# A Nanobody on the Helix and Strand Face of a Nucleoid-Associated Protein

The surface covered here combines two kinds of terrain. One is helical, running from A63 to N92 of the target, with small and greasy residues (A63, A78, L81) set among charged and polar ones (R80, E84, N87, D88). The other is a strand and loop segment around Q39 to R46, rich in glycine, with D61 close by. The target is a nucleoid-associated protein from Phycisphaerales, and the binder is a nanobody. Structures and binding effects alike are computed estimates, and only experiments could confirm them.

Target sequence: MFGIKNMGAIASLMGRKDEIKAAAEELGARIAELRIEGQAGGGACRVVVTGKQRVEKVELDPAVCAGLSASEDSRVQAQRLITEATNDALENCQNRIREMVEAEVKRLGLEDLIPAGGGGGLGSIGKLLG

Starting binder sequence: QVQLVESGGGLVQAGGSLRLSCAASGFTVSDADMAWYRQAPGKEREWVAAIAVLINIIRYADSVKGRFTISRDNAKNTVYLQMNSLKPEDTAVYYCNVQLRIEEYGIKHYWGQGTQVTVSA

Residues are numbered sequentially along each chain, not by an antibody scheme. In the starting model, the binder's CDR2 lies over both terrains: A50 and A52 rest on G42 and G41, I55 on L81, and I57 on A63, while R59 forms a salt bridge with D61. CDR3 follows the helix, where R101 pairs with E84, Y105 sits on T83, I107 lies against E84 and D88, and H109 hydrogen-bonds to D88. From CDR1, D33 hydrogen-bonds to the backbone of G41. Each mutant below is compared with the working design, the best found up to that point.

Mutant 1. The substitution is I107L, in CDR3. In the working design, I107 packs against E84 and D88 of the target. I107L in the binder is expected to lower affinity for the target, so the working design stands. The model gives no reliable placement for the mutant, so its contacts cannot explain the result. Leucine is as greasy as isoleucine but branches at a different point, so side-chain shape may be what matters.

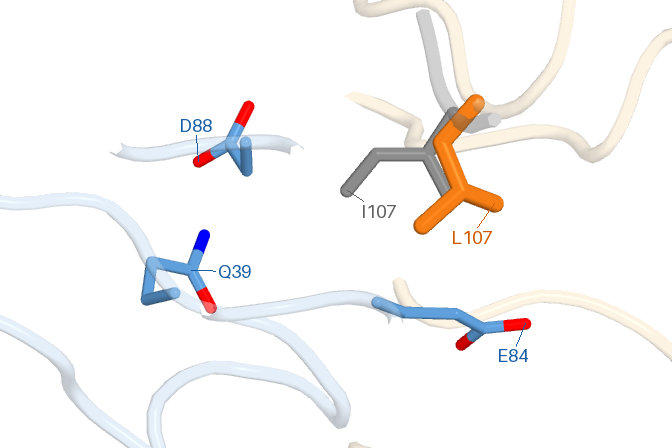
I107L, laid onto the earlier design's pose, near target residues Q39, E84 and D88; the old side chain is gray, the new one orange and the target's residues blue. Only one of the repeated predictions is pictured each time, with dashes for its possible hydrogen bonds; some don't hold up in repeat predictions, and the text doesn't count them.

Mutant 2. The substitution is Y105H, also in CDR3. Y105 packs on T83, and its backbone hydrogen-bonds to N87. The Y105H variant is thought to leave this binder about as able to bind the target, and the working design is kept. Histidine retains both contacts, and neighboring L54 now reaches L81. A smaller aromatic ring probably covers T83 well enough.

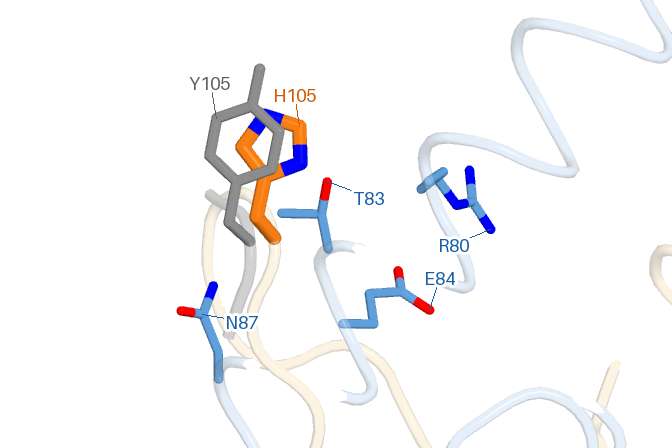
Y105H in the binder, with target residues R80, T83, E84 and N87.

Mutant 3. The substitution is A52L, in CDR2, where the small A52 rests on G41. Binding to the target is what is examined for the A52L variant, and the predicted result is a loss relative to the working design, which is retained. No dependable pose is available for L52. The likeliest problem is bulk, since leucine is much larger than alanine and the original contact is a close one.

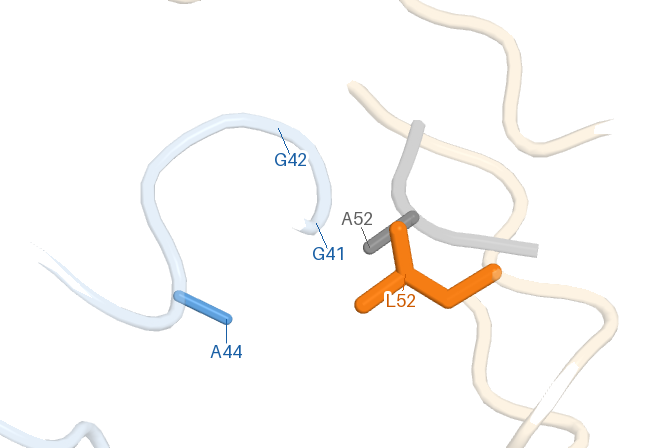
A52L in the binder, with target residues G41, G42 and A44.

Mutant 4. The substitution is D33E, in CDR1. D33 packs on G41 and hydrogen-bonds to its backbone. Upon D33E, the complex with the target is predicted to form less readily, and the working design is unchanged. The mutant's contacts cannot be modelled with confidence. Because glutamate keeps the negative charge and adds only length, the fit of the shorter acid may be what counts.

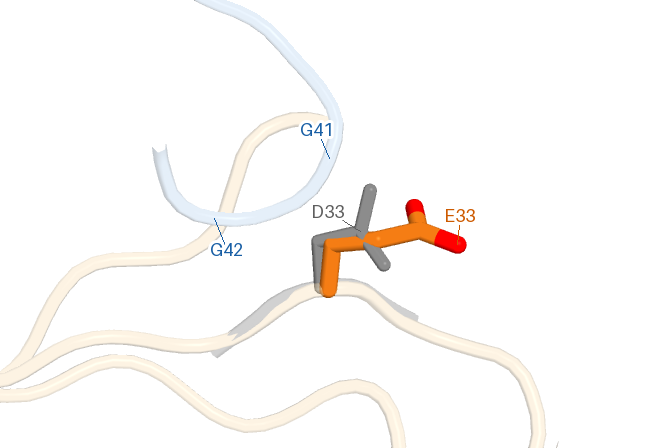
D33E, laid onto the earlier design's pose, with target residues G41 and G42.

Mutant 5. Two CDR3 substitutions are made together, R101Q/Y105N. R101 forms a salt bridge with E84 and packs on R80, although its own positive charge lies near that arginine's. Y105 packs on T83, with its backbone bonded to N87. R101Q/Y105N in the binder is expected to lower affinity for the target, and the pair is not carried forward. Neither new residue is placed reliably. The pair gives up a charge and an aromatic ring, either of which could be costly, and this mutant cannot separate them.

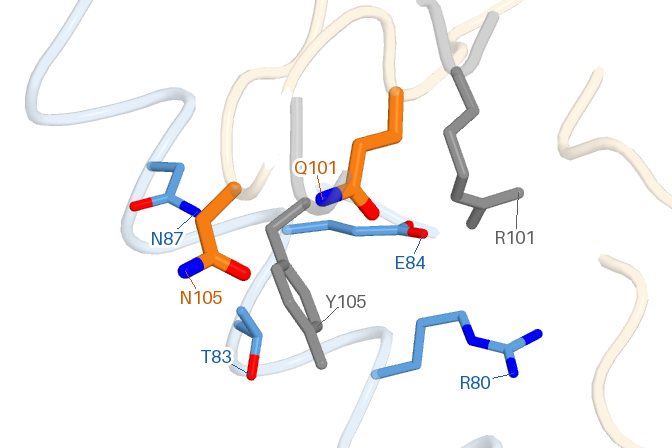
R101Q/Y105N in the binder, with target residues R80, T83, E84 and N87.

Mutant 6. The substitution is G106Y, in CDR3. G106 makes no steady contact with the target. The G106Y variant is thought to leave this binder better able to bind the target, and it becomes the working design. Y106 packs on N87, and the adjacent Y105 now also packs on R80. The likely benefit is added aromatic surface where glycine offered no side chain.

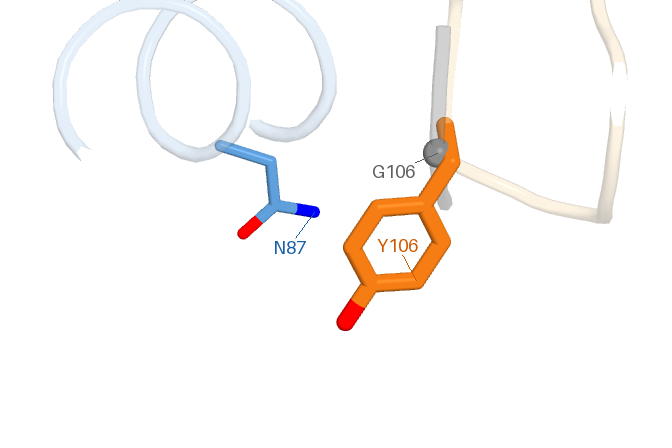
G106Y in the binder, with target residue N87.

Mutant 7. The substitution is Q99L, in CDR3. In the new working design, Q99 hydrogen-bonds to Q39 and to the backbone of G41. Binding to the target is what is examined for the Q99L variant, and the predicted result is a large loss relative to the working design, which stays in place. The pose is too uncertain to read contacts from. Even so, leucine's side chain cannot hydrogen-bond, which probably leaves polar groups on the strand unsatisfied.

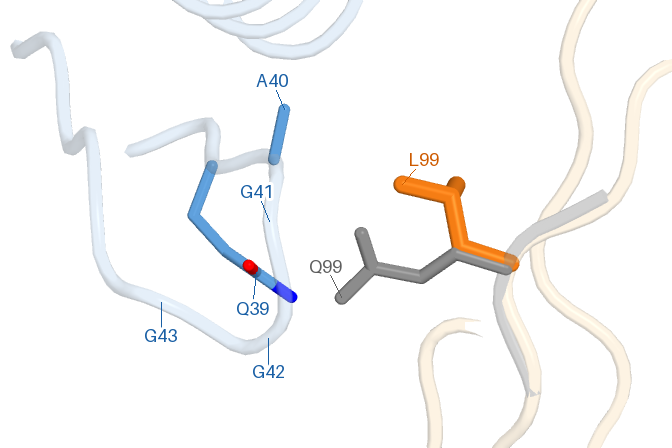
Q99L, laid onto the earlier design's pose, with target residues Q39, A40, G41, G42 and G43.

Mutant 8. The substitution is Y105F. Y105 now packs on R80 and T83, and its backbone still bonds to N87. Upon Y105F, the complex with the target is predicted to form about as readily, and the working design is kept. Phenylalanine preserves every one of these contacts. It differs from tyrosine only in lacking the hydroxyl, so that group seems to add little here.

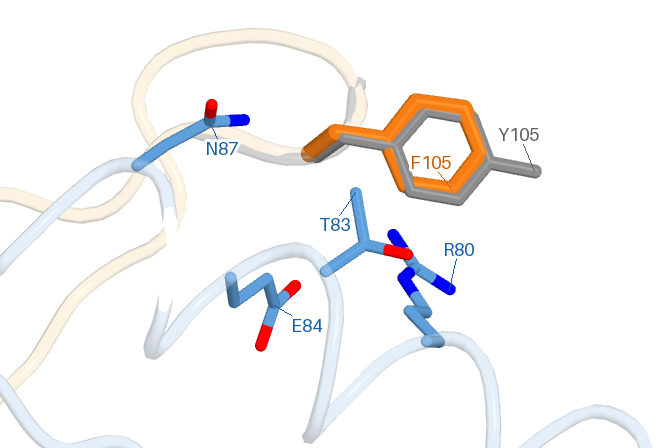
Y105F in the binder, with target residues R80, T83, E84 and N87.

Mutant 9. The substitution is D33E again, now in the background that carries Y106. D33 packs on G41. D33E in the binder is expected to lower affinity for the target, this time by a wide margin, and it is not adopted. Again there is no trustworthy pose for E33. The longer acid seems as poorly suited to this spot as it was in the starting background.

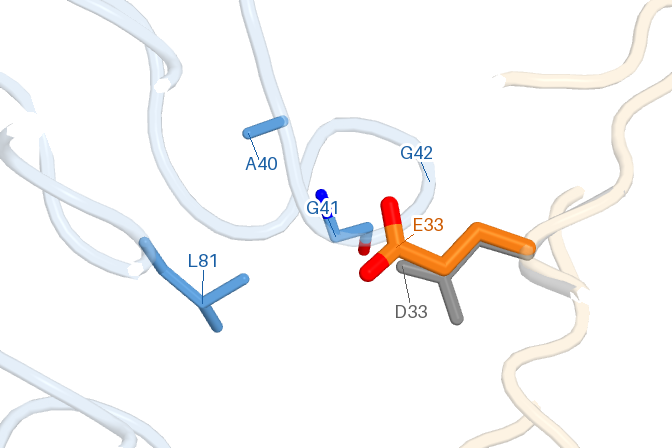
D33E, laid onto the earlier design's pose, with target residues A40, G41, G42 and L81.

Mutant 10. The substitution is Y106H, at the position where tyrosine packs on N87. The Y106H variant is thought to leave this binder about as able to bind the target, so Y106 remains. H106 gives up the packing on N87 and only grazes E84, while Q99 gains a hydrogen bond to the backbone of G42. That new bond may offset the lost packing.

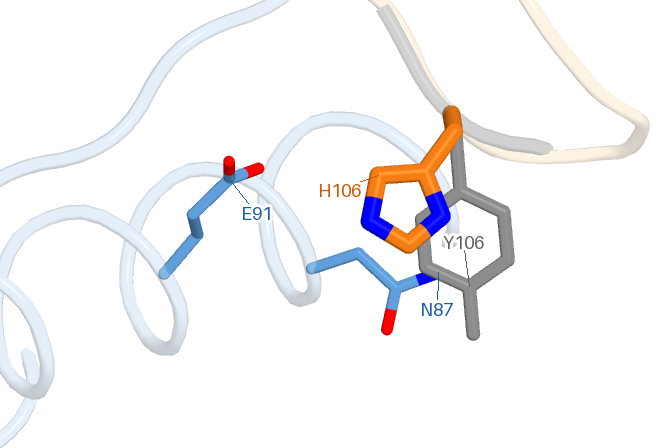
Y106H in the binder, with target residues N87 and E91.

Mutant 11. The substitution is I55L, in CDR2, where I55 packs on L81. Binding to the target is what is examined for the I55L variant, and the predicted result is a gain over the working design, which it replaces. L55 packs on S74, Q77, A78 and L81, and its backbone hydrogen-bonds to Q77. L54 also reaches Q77, and I57 reaches A44. In exchange, D33 and Q99 lose their listed contacts with G41, and I107 loses one with A40. Leucine's different branching probably lets a side chain of the same size cover more of the helix.

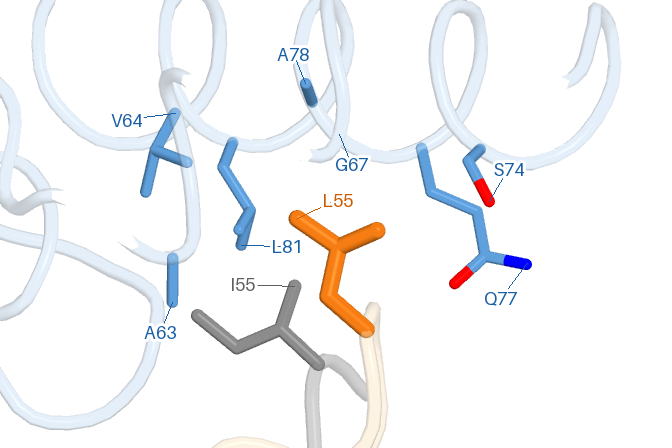
I55L in the binder, with target residues A63, V64, G67, S74, Q77, A78 and L81.

Mutant 12. The substitution is H109N, in CDR3, where H109 hydrogen-bonds to D88. Upon H109N, the complex with the target is predicted to form about as readily, and the working design is unchanged. N109 keeps the bond to D88, and Q99 gains one to the backbone of Q39. A small polar side chain seems sufficient to serve D88.

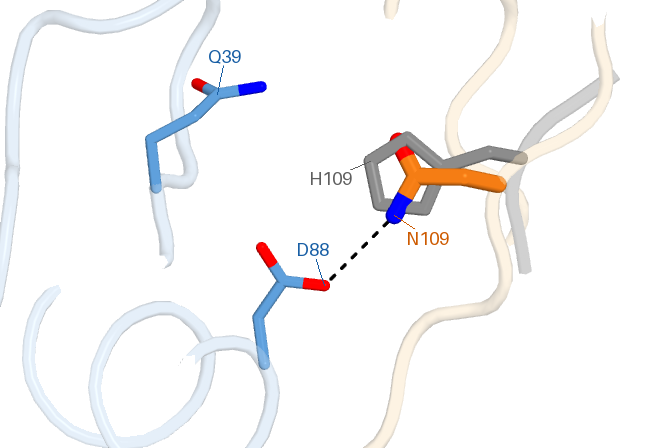
H109N in the binder, with target residues Q39 and D88.

Mutant 13. The substitution is R59S, in CDR2. R59 forms a salt bridge with D61, hydrogen-bonds to the backbones of G42 and G43, and packs on G43 and A44, despite sitting near the like charge of R46. R59S in the binder is expected to lower affinity for the target severely, so R59 stays. S59 keeps only a hydrogen bond to D61. L55 loses its backbone bond to Q77 and its packing on Q77 and A78. New contacts from D33, W47 and L54 do not make up the difference. Serine is probably too short, and it lacks the charge for a salt bridge.

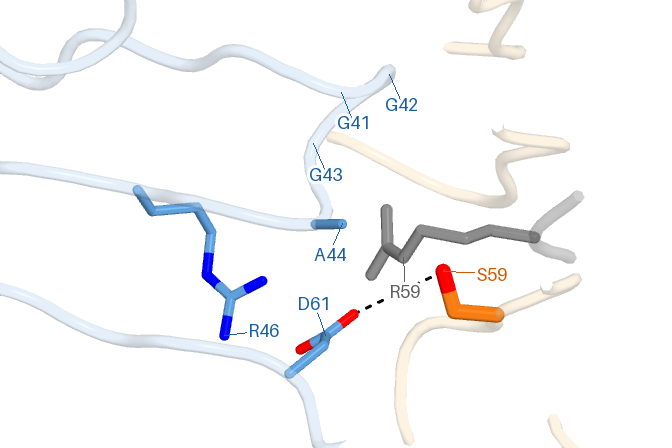
R59S in the binder, with target residues G41, G42, G43, A44, R46 and D61.

Mutant 14. The substitution is I107V, where I107 packs on E84 and D88. The I107V variant is thought to leave this binder about as able to bind the target, and I107 is retained. V107 holds both contacts, and Q99 gains a bond to the backbone of Q39. Valine shares isoleucine's branching next to the backbone, which leucine lacks, and this may be why it is tolerated.

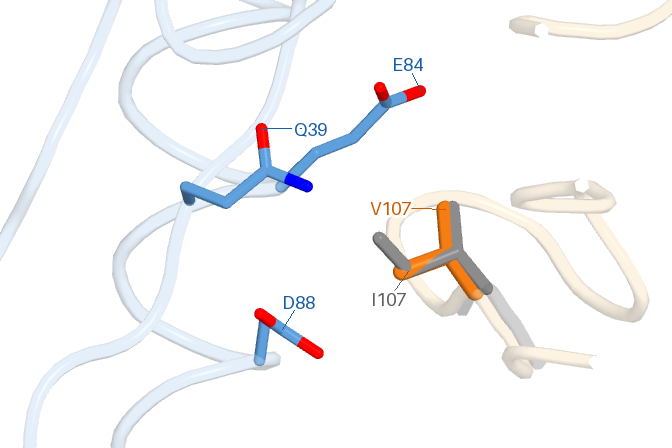
I107V in the binder, with target residues Q39, E84 and D88.

Mutant 15. Two substitutions are made together, D33F/E104K. D33 now touches G41 and G42 only lightly, and E104 has no steady contact. Binding to the target is what is examined for the D33F/E104K variant, and the predicted result is a large loss relative to the working design, which is kept. Neither new side chain is placed with confidence. The pair removes one negative charge and reverses another, but the contacts do not show which change does the harm.

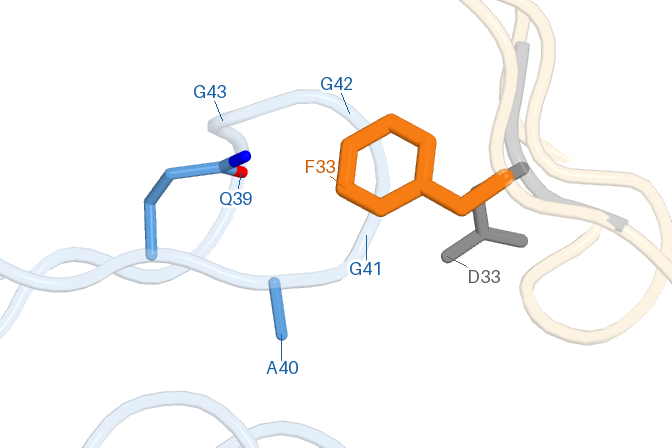
D33F/E104K, with F33 laid onto the earlier design's pose near target residues Q39, A40, G41, G42 and G43.

Mutant 16. Two CDR3 substitutions are made together, N97H/H109N. N97 has no steady contact, and H109 hydrogen-bonds to D88. Upon N97H/H109N, the complex with the target is predicted to form more readily, and the pair enters the working design. H97 lightly touches Q39, and N109 keeps the bond to D88. Q99 now packs on Q39 and bonds to its backbone, while R59 loses its bond to the backbone of G43. H109N alone gave parity in this same background, so the gain probably depends on N97H, either by itself or in combination.

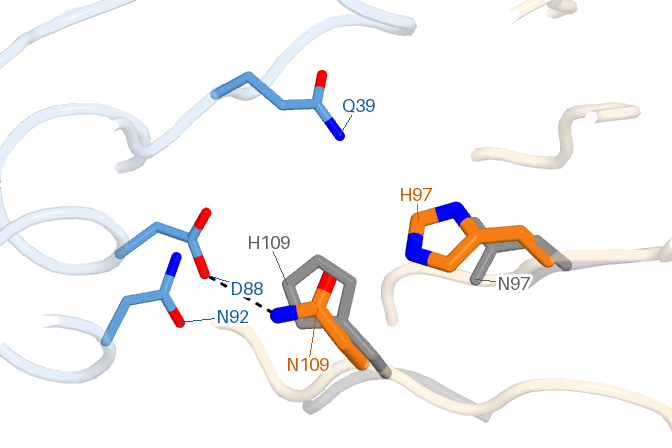
N97H/H109N in the binder, with target residues Q39, D88 and N92.

The last working design is the overall best. It carries I55L, N97H, G106Y and H109N, and its predicted binding is far better than that of the starting binder.

Final binder sequence: QVQLVESGGGLVQAGGSLRLSCAASGFTVSDADMAWYRQAPGKEREWVAAIAVLLNIIRYADSVKGRFTISRDNAKNTVYLQMNSLKPEDTAVYYCHVQLRIEEYYIKNYWGQGTQVTVSA

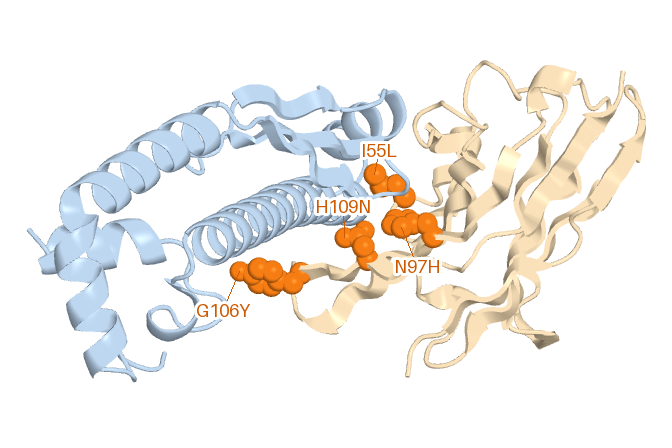
The whole final complex, with the target pale blue, the binder pale orange and the side chains that differ from the start shown as orange spheres.

What does this target want from a binder? On the helix, the predictions favor leucine at 55, spread over S74, Q77, A78 and L81. They favor an aromatic ring at 105, where tyrosine, phenylalanine and histidine all serve. Tyrosine at 106 improves on glycine, and histidine there does about as well. Position 107 suits isoleucine or valine but not leucine, and 109 needs only a small polar group that can bond to D88. R101 pairs with E84 in the final model, but its value is not isolated, because it was changed only alongside Y105.

On the strand and loop, the predictions favor a long, positively charged arginine at 59 to reach D61 and the glycine backbone, and a hydrogen-bonding glutamine at 99. A small residue at 52 suits the close contact with G41. Aspartate is best left at 33, where glutamate fails in two backgrounds; the phenylalanine result is clouded by its partner, E104K. Histidine at 97 looks helpful, though it was tested only with H109N. The things to avoid are bulk over the glycines, greasy side chains where the strand needs hydrogen bonds, and the loss of the charge that meets D61.